Target, a GRAM domain-containing protein from Paenibacillus pini: MQMKTTGEILLTKPANLFRGMEAVGGKLKITGDRVIFNATRLNVQRDSLEIPMSDIQEVERRNTLRIVPNGITIKLRSGKEYRFVIKDRDQVIELIHNKIGK

Starting binder, a nanobody of 125 residues: QVQLQESGGGTVQPGGSLKLSCSAAPEFARRVFFMGWFRQAPGQEREFVAGIFLGSDITYYADSVKGRFTISRDNAMNAVYLQMNSVKAEDTAVYYCAAVRLLRGGDPGEYKYYWGQGTQVTVSS

Computed backbone of the complex, before any changes:
């Protein structure tokens, strides 16, 4: 497959990705065909994540600390789930839903 | 075993300002993903005031303090600060530093809160 590797970045937000025993800080970015998470500079290569929109089955709200409505879970068709904390999560959810037809 | 240490409490006049500090021991801070402030007035339940997610620096404030209080942090010092401006009598309380860590081996949905000893803020004329 000849790539379409980079679309225009539609949204960038500060975020934490929950991975193992860590809540890795970084930036969440949305393009026309991907959700991308880049960790802070020190660990960007090990903690970065790229999810094609076509792999995403659903995006759901999840409150992280019971007191802050700032979490989402991205559920993949494979059964994998990624949990994030992000500010203004409704904006992110709406954009992803538009790209996956929800 | 002092994991969180608050300072900066005291007496302040209405409309005045006060800055609270909380430092975390370096080894303890390693797994902390959220730090913040809660407060408790006599006869009241402990309530959230402000917090910050570490690494992303996403901040949150209770409605009662928005526009008046600012949370910030110093990464080098493993410290968070609460700048309290335009204080009111209703802000009188013991202020507790809180840190939240993921439990060992747990899913992101399992958390443990750790609390400082508390510092008294009294707003009086």
């Amino acid at each position: 497959m000849q790539m379409k590797t980079t679309g225009e970045i539609l949204l960038t937000k500060p975020a934490n990705l929950f991975r193992g025993m860590e809540a890795v800080g970084g930036k969440l970015k949305i393009t026309g065909d991907r959700v991308i998470f880049n960790a802070t500079r020190l660990n960007v290569q090990r903690d970065s994540l790229e999810i094609p929109m076509s792999d995403i089955q659903e995006v759901e709200r999840r409150n992280t600390l019971r007191i802050v409505p700032n979490g989402i879970t991205i559920k993949l068709r494979s059964g994998k789930e990624y949990r994030f904390v992000i500010k203004d999560r409704d904006q992110v959810i709406e954009l992803i839903h538009n790209k996956i037809g929800k | 075993q002092v994991q969180l240490q608050e300072s900066g409490g005291g007496t302040v006049q209405p409309g005045g300002s006060l800055k609270l500090s909380c430092s975390a021991a370096p080894e303890f801070a390693r797994r902390v993903f959220f730090m913040g402030w809660f407060r408790q007035a006599p006869g009241q339940e402990r309530e959230f005031v402000a917090g910050i997610f570490l690494g992303s620096d996403i901040t949150y404030y209770a409605d009662s303090v928005k526009g008046r209080f600012t949370i910030s942090r110093d990464n080098a010092m493993n410290a968070v600060y609460l700048q309290m401006n335009s204080v009111k009598a209703e802000d009188t309380a013991v202020y507790y530093c809180a840190a939240v860590r993921l439990l060992r081996g747990g899913d992101p949905g399992e958390y443990k809160y750790y609390w400082g000893q508390g510092t008294q803020v009294t707003v009086s004329s």

Residues are numbered sequentially along each chain, not by an antibody scheme. The site combines target strands, carrying Asn16, Phe18 and Val85, with loops around Met21 and from Thr64 to Asn70. The binder's CDR1 rests on target Phe18, Ala23 and Leu65, while CDR2 reaches Pro14, Asn16, Asn70 and Val85. CDR3 spans Met21 and Leu65, and the framework covers Ile67.

All structures and effects on binding here are computed by a model, not measured. Each mutant is built from and compared with the template, the best design so far. Mutations are always in the binder.

What does L54H do in CDR2?

Prediction: The mutant outperforms the starting design in silico and becomes the template. His54 hydrogen-bonds to target Asn16 through its backbone, as leucine did. Elsewhere, binder Phe33 gains target Val85, Tyr60 trades target Asn70 for Pro69, and Arg104 leaves target Met21. These shifts do not clearly explain the gain.

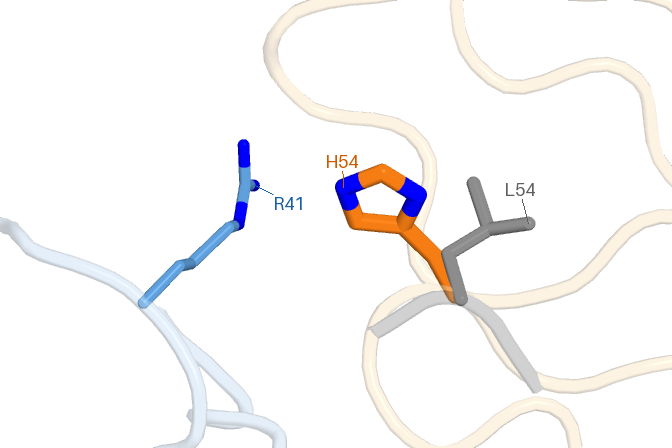
L54H near target Arg41, with the old side chain in gray, the new one in orange and the target in blue. Throughout, dashed lines are the polar contacts of just the one model drawn; a bond that most other predictions lack is treated as absent in the text.

What happens with S56D in CDR2 and D107N in CDR3?

Prediction: This pair underperforms severely in silico and is dropped. In the template, Ser56 sits against target Pro14 and Ala15 and hydrogen-bonds to Asn16, while Asp107 touches target Arg83. The mutant cannot be placed reliably on the target, so its contacts are unknown and neither mutation can be singled out.

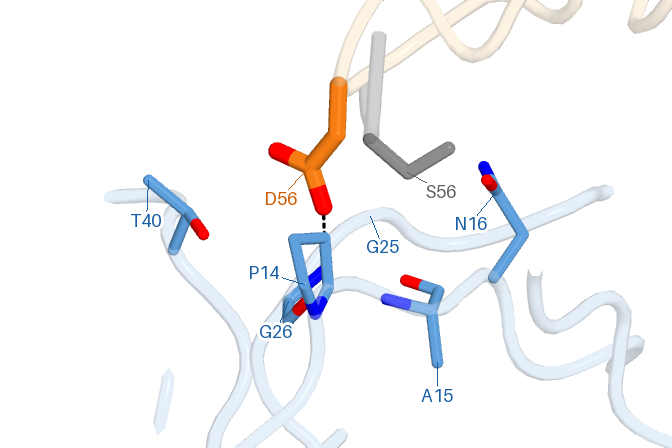
S56D with target Pro14, Ala15, Asn16, Gly25, Gly26 and Thr40.

How does S56V fare on its own?

Prediction: It underperforms the template by a wide margin in silico. Valine keeps target Ala15 and reaches Gly25 and Gly26, but leaves Pro14 and can bond to Asn16 only through its backbone. Binder Ile58 also loses target Ile86. Serine's small size and hydroxyl probably suit this spot, and it stays.

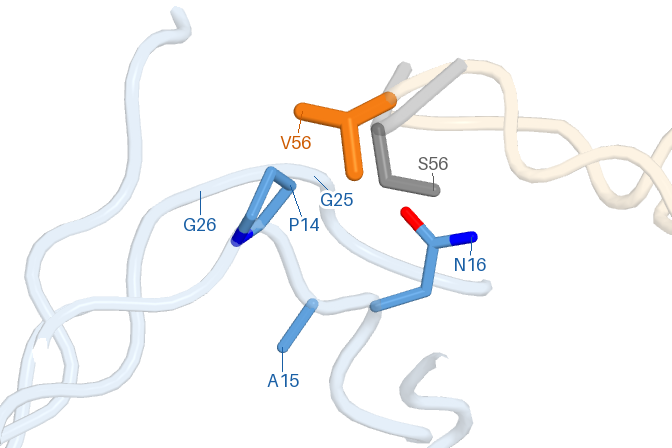
S56V with target Pro14, Ala15, Asn16, Gly25 and Gly26.

What comes of G109D and Y113F in CDR3?

Prediction: Together they outperform the template in silico and are carried forward. Gly109 had no lasting target contact, whereas Asp109 forms a salt bridge with target Arg62. Tyr113 only grazed target Leu65 and Ile67, while the less polar Phe113 settles against Leu65. Binder Pro108 also gains target Phe18 and Arg83, though Phe33 loses Thr64 and Val85. Charge pairing and hydrophobic packing could each contribute.

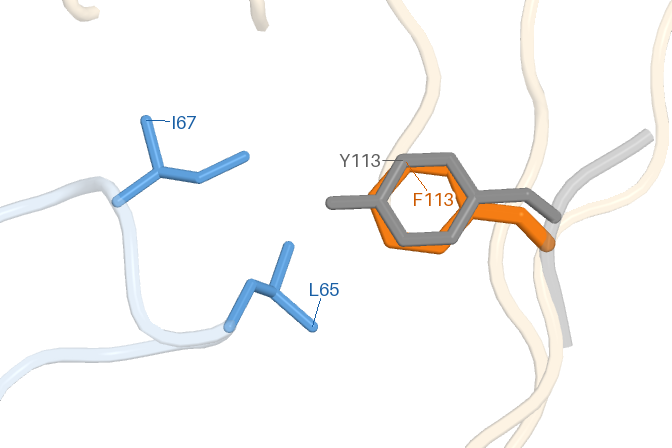
Y113F with target Leu65 and Ile67.

Does L103R in CDR3 change anything?

Prediction: The mutant is level with the template in silico and is not kept. Leucine and arginine alike only brush target Met21, which may be why adding a charge matters so little.

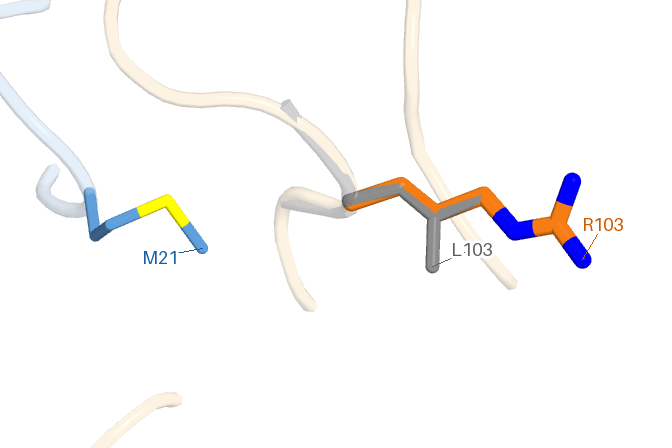
L103R with target Met21.

What about H54P in CDR2 with G105E in CDR3?

Prediction: This mutant outperforms the template in silico and replaces it. Pro54 retains the backbone hydrogen bond to target Asn16 and may stiffen the loop. Glu105 lies against target Gly20 and Met21, which glycine hardly reached. Binder Arg31 also gains target Met21, and Phe53 gains Val68 and Asn70. The credit cannot be divided between the mutations.

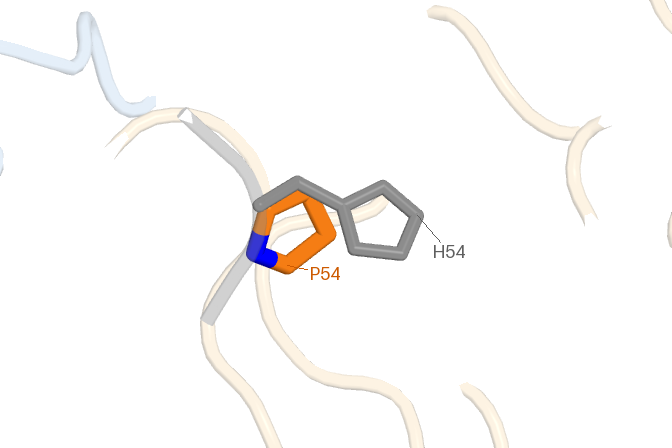
H54P, with no target residue close enough to be drawn.

How do G106P and D107E affect CDR3?

Prediction: In silico, the pair underperforms and is set aside. Gly106 hydrogen-bonds through its backbone to target Arg83 and to the backbone of Gly20. Proline, which lacks an amide hydrogen, keeps only the Arg83 bond, and binder Arg31 and Glu105 lose target Met21. Neither acid at 107 holds a steady contact. A disturbed loop backbone is plausible, though proline is not tested alone.

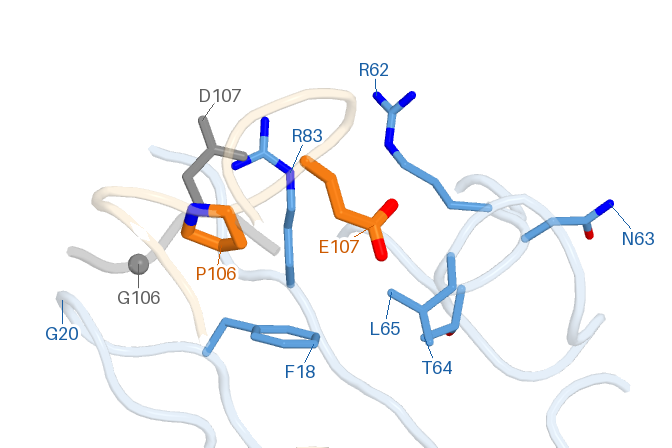
G106P and D107E, with the old binder laid onto the new pose, near target Phe18, Gly20, Arg62 and Arg83.

What is the effect of R31Y in CDR1 with F53V in CDR2?

Prediction: The mutant underperforms heavily in silico and is discarded. Tyr31 keeps arginine's contact with target Met21 and adds Glu22. Phe53 covered target Thr64, Val68, Asn70 and Val85, but the smaller valine touches only Asn16, and binder Ile58 loses target Val85 too. Removing the ring may leave this largely nonpolar patch unfilled, although Tyr31 could share the blame.

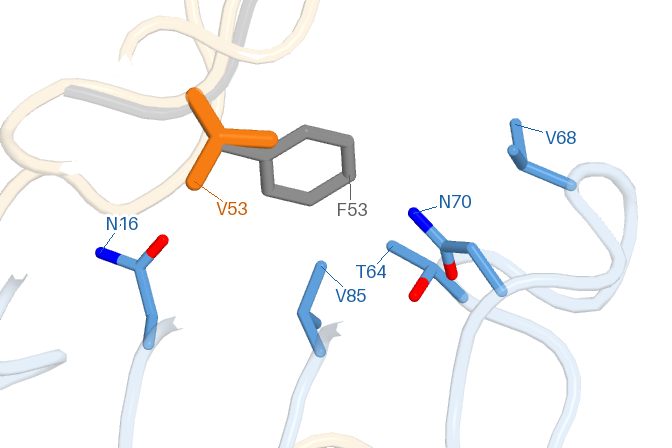
F53V with target Asn16, Thr64, Val68, Asn70 and Val85.

What if R31G is paired with E105Q?

Prediction: The two designs are about even in silico, so the template stands. Gly31 all but gives up target Met21, while Gln105 lies on target Gly20 and Met21 just as glutamate did. Neither the long side chain at 31 nor the charge at 105 seems necessary.

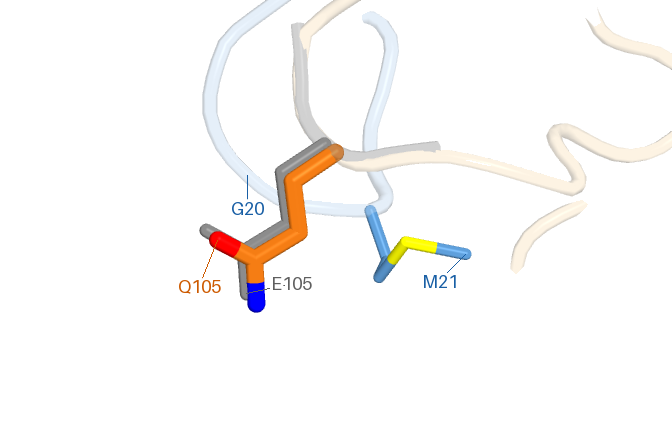
E105Q with target Gly20 and Met21.

And R31N alone?

Prediction: It matches the template in silico and is not adopted. Asparagine scarcely reaches target Met21, and binder Phe53 loses target Val68, as in the previous mutant. Both contacts appear dispensable.

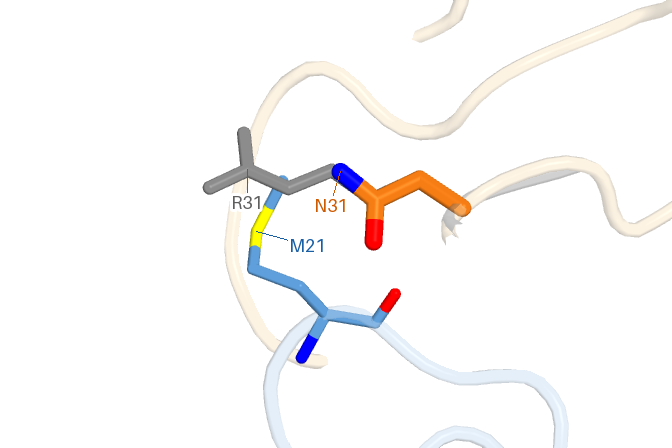
R31N with target Met21.

What does E105T do?

Prediction: Performance in silico is essentially unchanged, and Glu105 remains. The shorter threonine holds target Gly20 but loses Met21, suggesting that reach to Met21 adds little here.

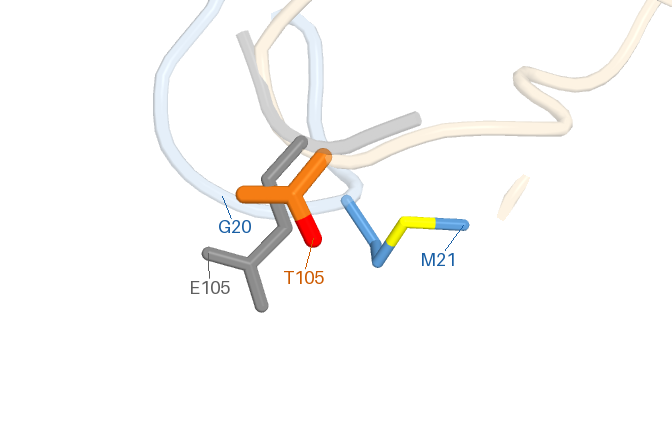
E105T with target Gly20 and Met21.

How does CDR3 respond to V100M and G106M?

Prediction: This combination drastically underperforms in silico and is left behind. Met100 touches target Leu65 as valine did, and Met106 keeps glycine's backbone bonds while adding target Arg19. However, binder Phe33 loses target Leu65, Phe38 loses Ile67, and Phe53 loses Asn70. The extra bulk at either position may push these rings off the target loop.

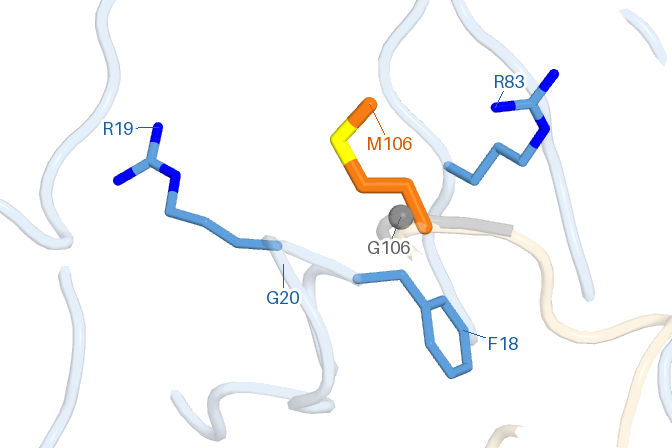
G106M with target Phe18, Arg19, Gly20 and Arg83.

What follows from F33V and F34V in CDR1?

Prediction: The mutant underperforms sharply in silico, so both phenylalanines stay. Val33 keeps target Phe18 and Ala23 and adds Glu22, but loses Leu65, which Val34 now only skims. Binder Phe48 also leaves target Ile67, and Phe53 leaves Val68 and Asn70. Valine is hydrophobic but probably too short to enclose Leu65, though the two positions are not tested separately.

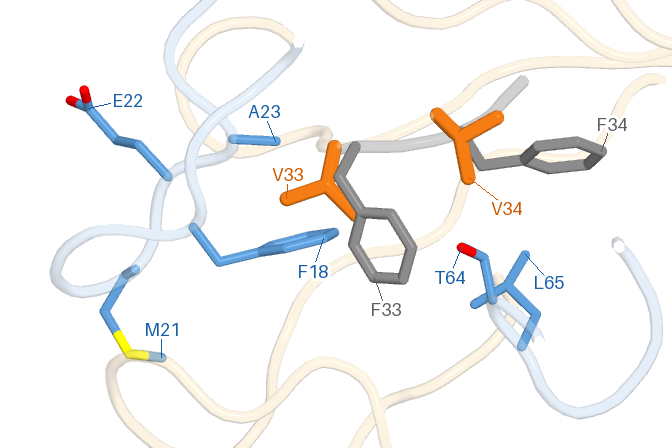
F33V and F34V with target Phe18, Glu22, Ala23 and Leu65.

Does I58L in CDR2 make a difference?

Prediction: It ties with the template in silico, and isoleucine is retained. Either residue rests on target Pro14, Val85, Ile86 and Lys87, so the patch seems to accept this hydrophobic volume with either branching.

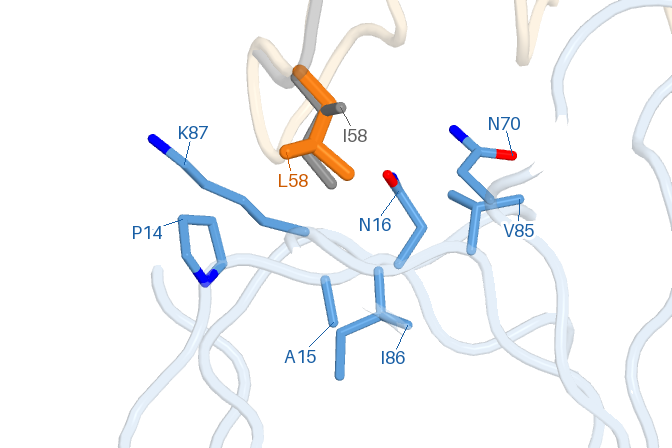
I58L with target Pro14, Val85, Ile86 and Lys87.

What about E105S with E110D in CDR3?

Prediction: No clear difference emerges in silico, and neither is kept. Ser105, like threonine, touches target Gly20 without reaching Met21. Position 110 has no persistent target contact with either acid, which fits the neutral result.

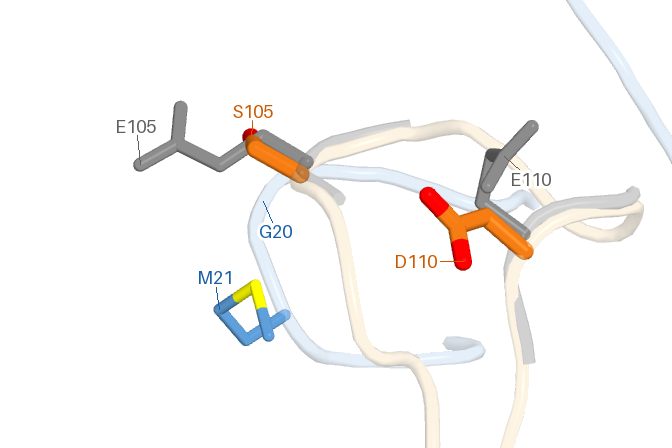
E105S and E110D, with target Gly20 and Met21.

What happens when D109E lengthens that acidic side chain?

Prediction: The mutant is on a par with the template in silico, so Asp109 stays. Glutamate preserves the salt bridge with target Arg62 and adds some packing against it. The pairing appears to tolerate either length.

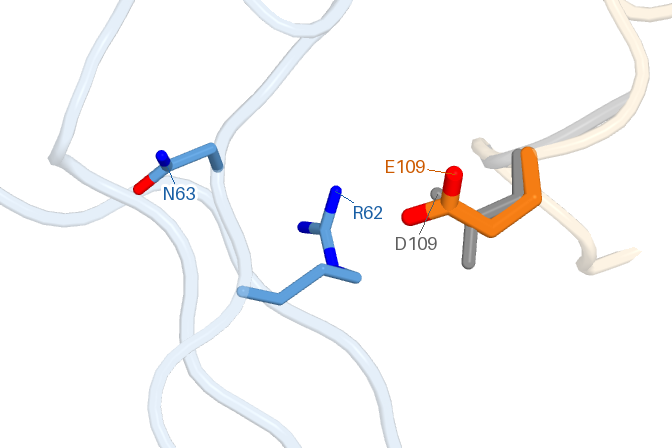
D109E with target Arg62 and Asn63.

How do G106L and P108W fare in CDR3?

Prediction: They underperform the template in silico and are dropped. Leu106 keeps the backbone bond to target Arg83 but loses the one to Gly20. Trp108 extends proline's contacts with target Phe18 and Arg83 to Arg62, Gly71 and Phe84, while binder Leu102 loses target Glu22. The larger residues may distort the loop, so broader contact need not help.

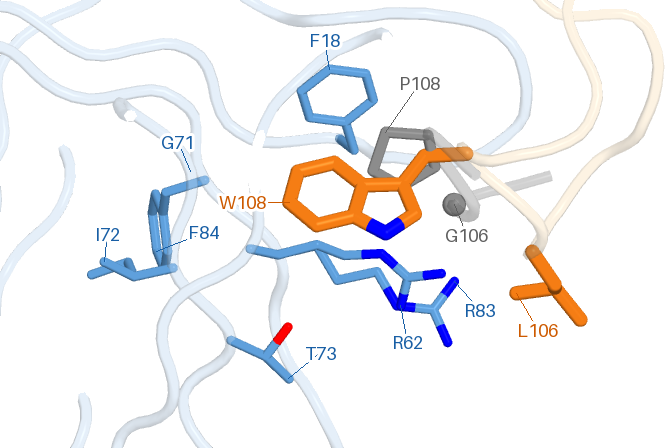
G106L and P108W with target Phe18, Arg62, Gly71, Arg83 and Phe84.

What is the result of P108A with Y111T, also in CDR3?

Prediction: This mutant underperforms in silico, leaving the template unchanged. Ala108 keeps target Phe18 but loses Arg83, and Thr111 still touches target Leu65, though without tyrosine's broad ring. A more flexible loop or thinner cover on Leu65 could be responsible.

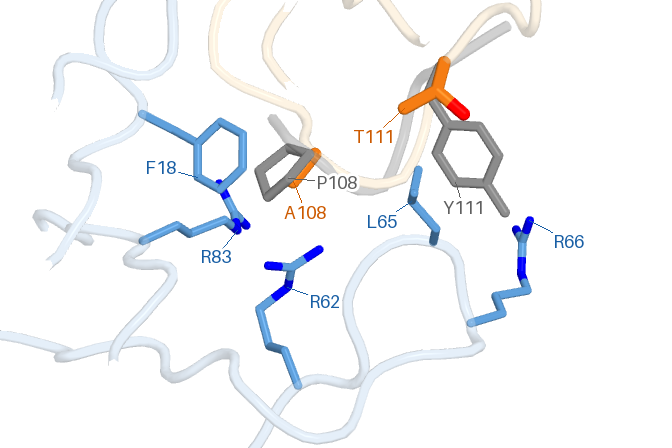
P108A and Y111T with target Phe18, Arg62, Leu65, Arg66 and Arg83.

What does P108D do by itself?

Prediction: It underperforms the template in silico and is not taken up. Aspartate stays against target Phe18 and forms salt bridges with Arg62 and Arg83, yet binder Leu102 loses target Glu22 and Phe113 loses Leu65. Proline may give the loop a shape worth more than the added charge pairing, which fits the tryptophan and alanine mutants too.

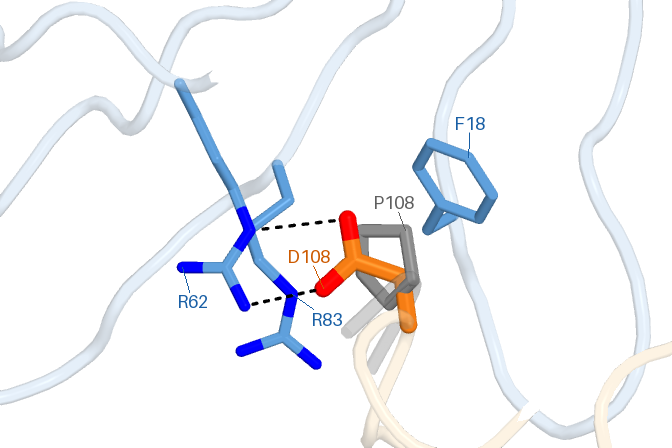
P108D with target Phe18, Arg62 and Arg83.

The best design overall carries L54P, G105E, G109D and Y113F. It far outperforms the starting design in silico, and its interface is modelled with confidence.

Final sequence: QVQLQESGGGTVQPGGSLKLSCSAAPEFARRVFFMGWFRQAPGQEREFVAGIFPGSDITYYADSVKGRFTISRDNAMNAVYLQMNSVKAEDTAVYYCAAVRLLREGDPDEYKFYWGQGTQVTVSS

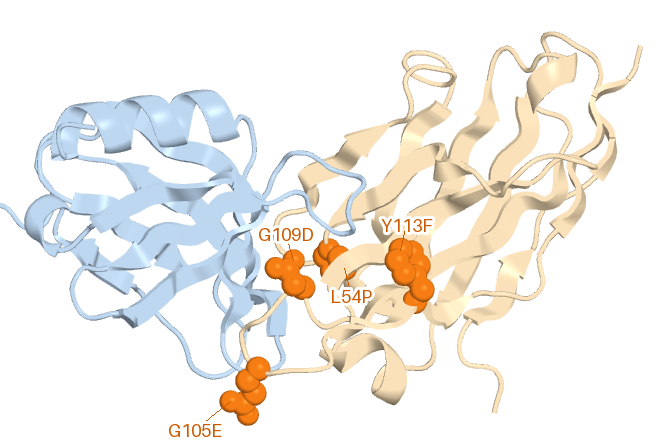
The whole final complex, with the target in pale blue, the binder in pale orange and the side chains that differ from the start as orange spheres.

What does this target want from a binder?

The predictions favor broad hydrophobic cover for the target's Leu65 loop. Binder Phe33, Phe34, Val100, Tyr111 and Phe113 surround Leu65, framework Phe38 and Phe48 cover Ile67, and Phe53 and Tyr60 rest around Val68. Mutants that shrink the rings at 33 and 34, 53 or 111 all underperform, though always with more than one mutation.

In CDR2, they favor the small hydroxyl side chain of Ser56 beside target Asn16, and isoleucine or leucine at 58. Position 54 bonds through its backbone, with proline in the best design. In CDR3, they favor Gly106 against target Gly20 and Arg83, Pro108 on target Phe18, and an acid of either length at 109 facing target Arg62. Binder Leu102 covers target Phe18, Met21 and Glu22 but is never varied.

Binder positions 103, 105 and 110 tolerate the changes tried, as does 31 with glycine or asparagine. The models argue against replacing Ser56, Gly106 or Pro108, although the evidence at 106 comes only from paired mutations. They also warn against adding bulk or salt bridges at the expense of existing packing around target Leu65.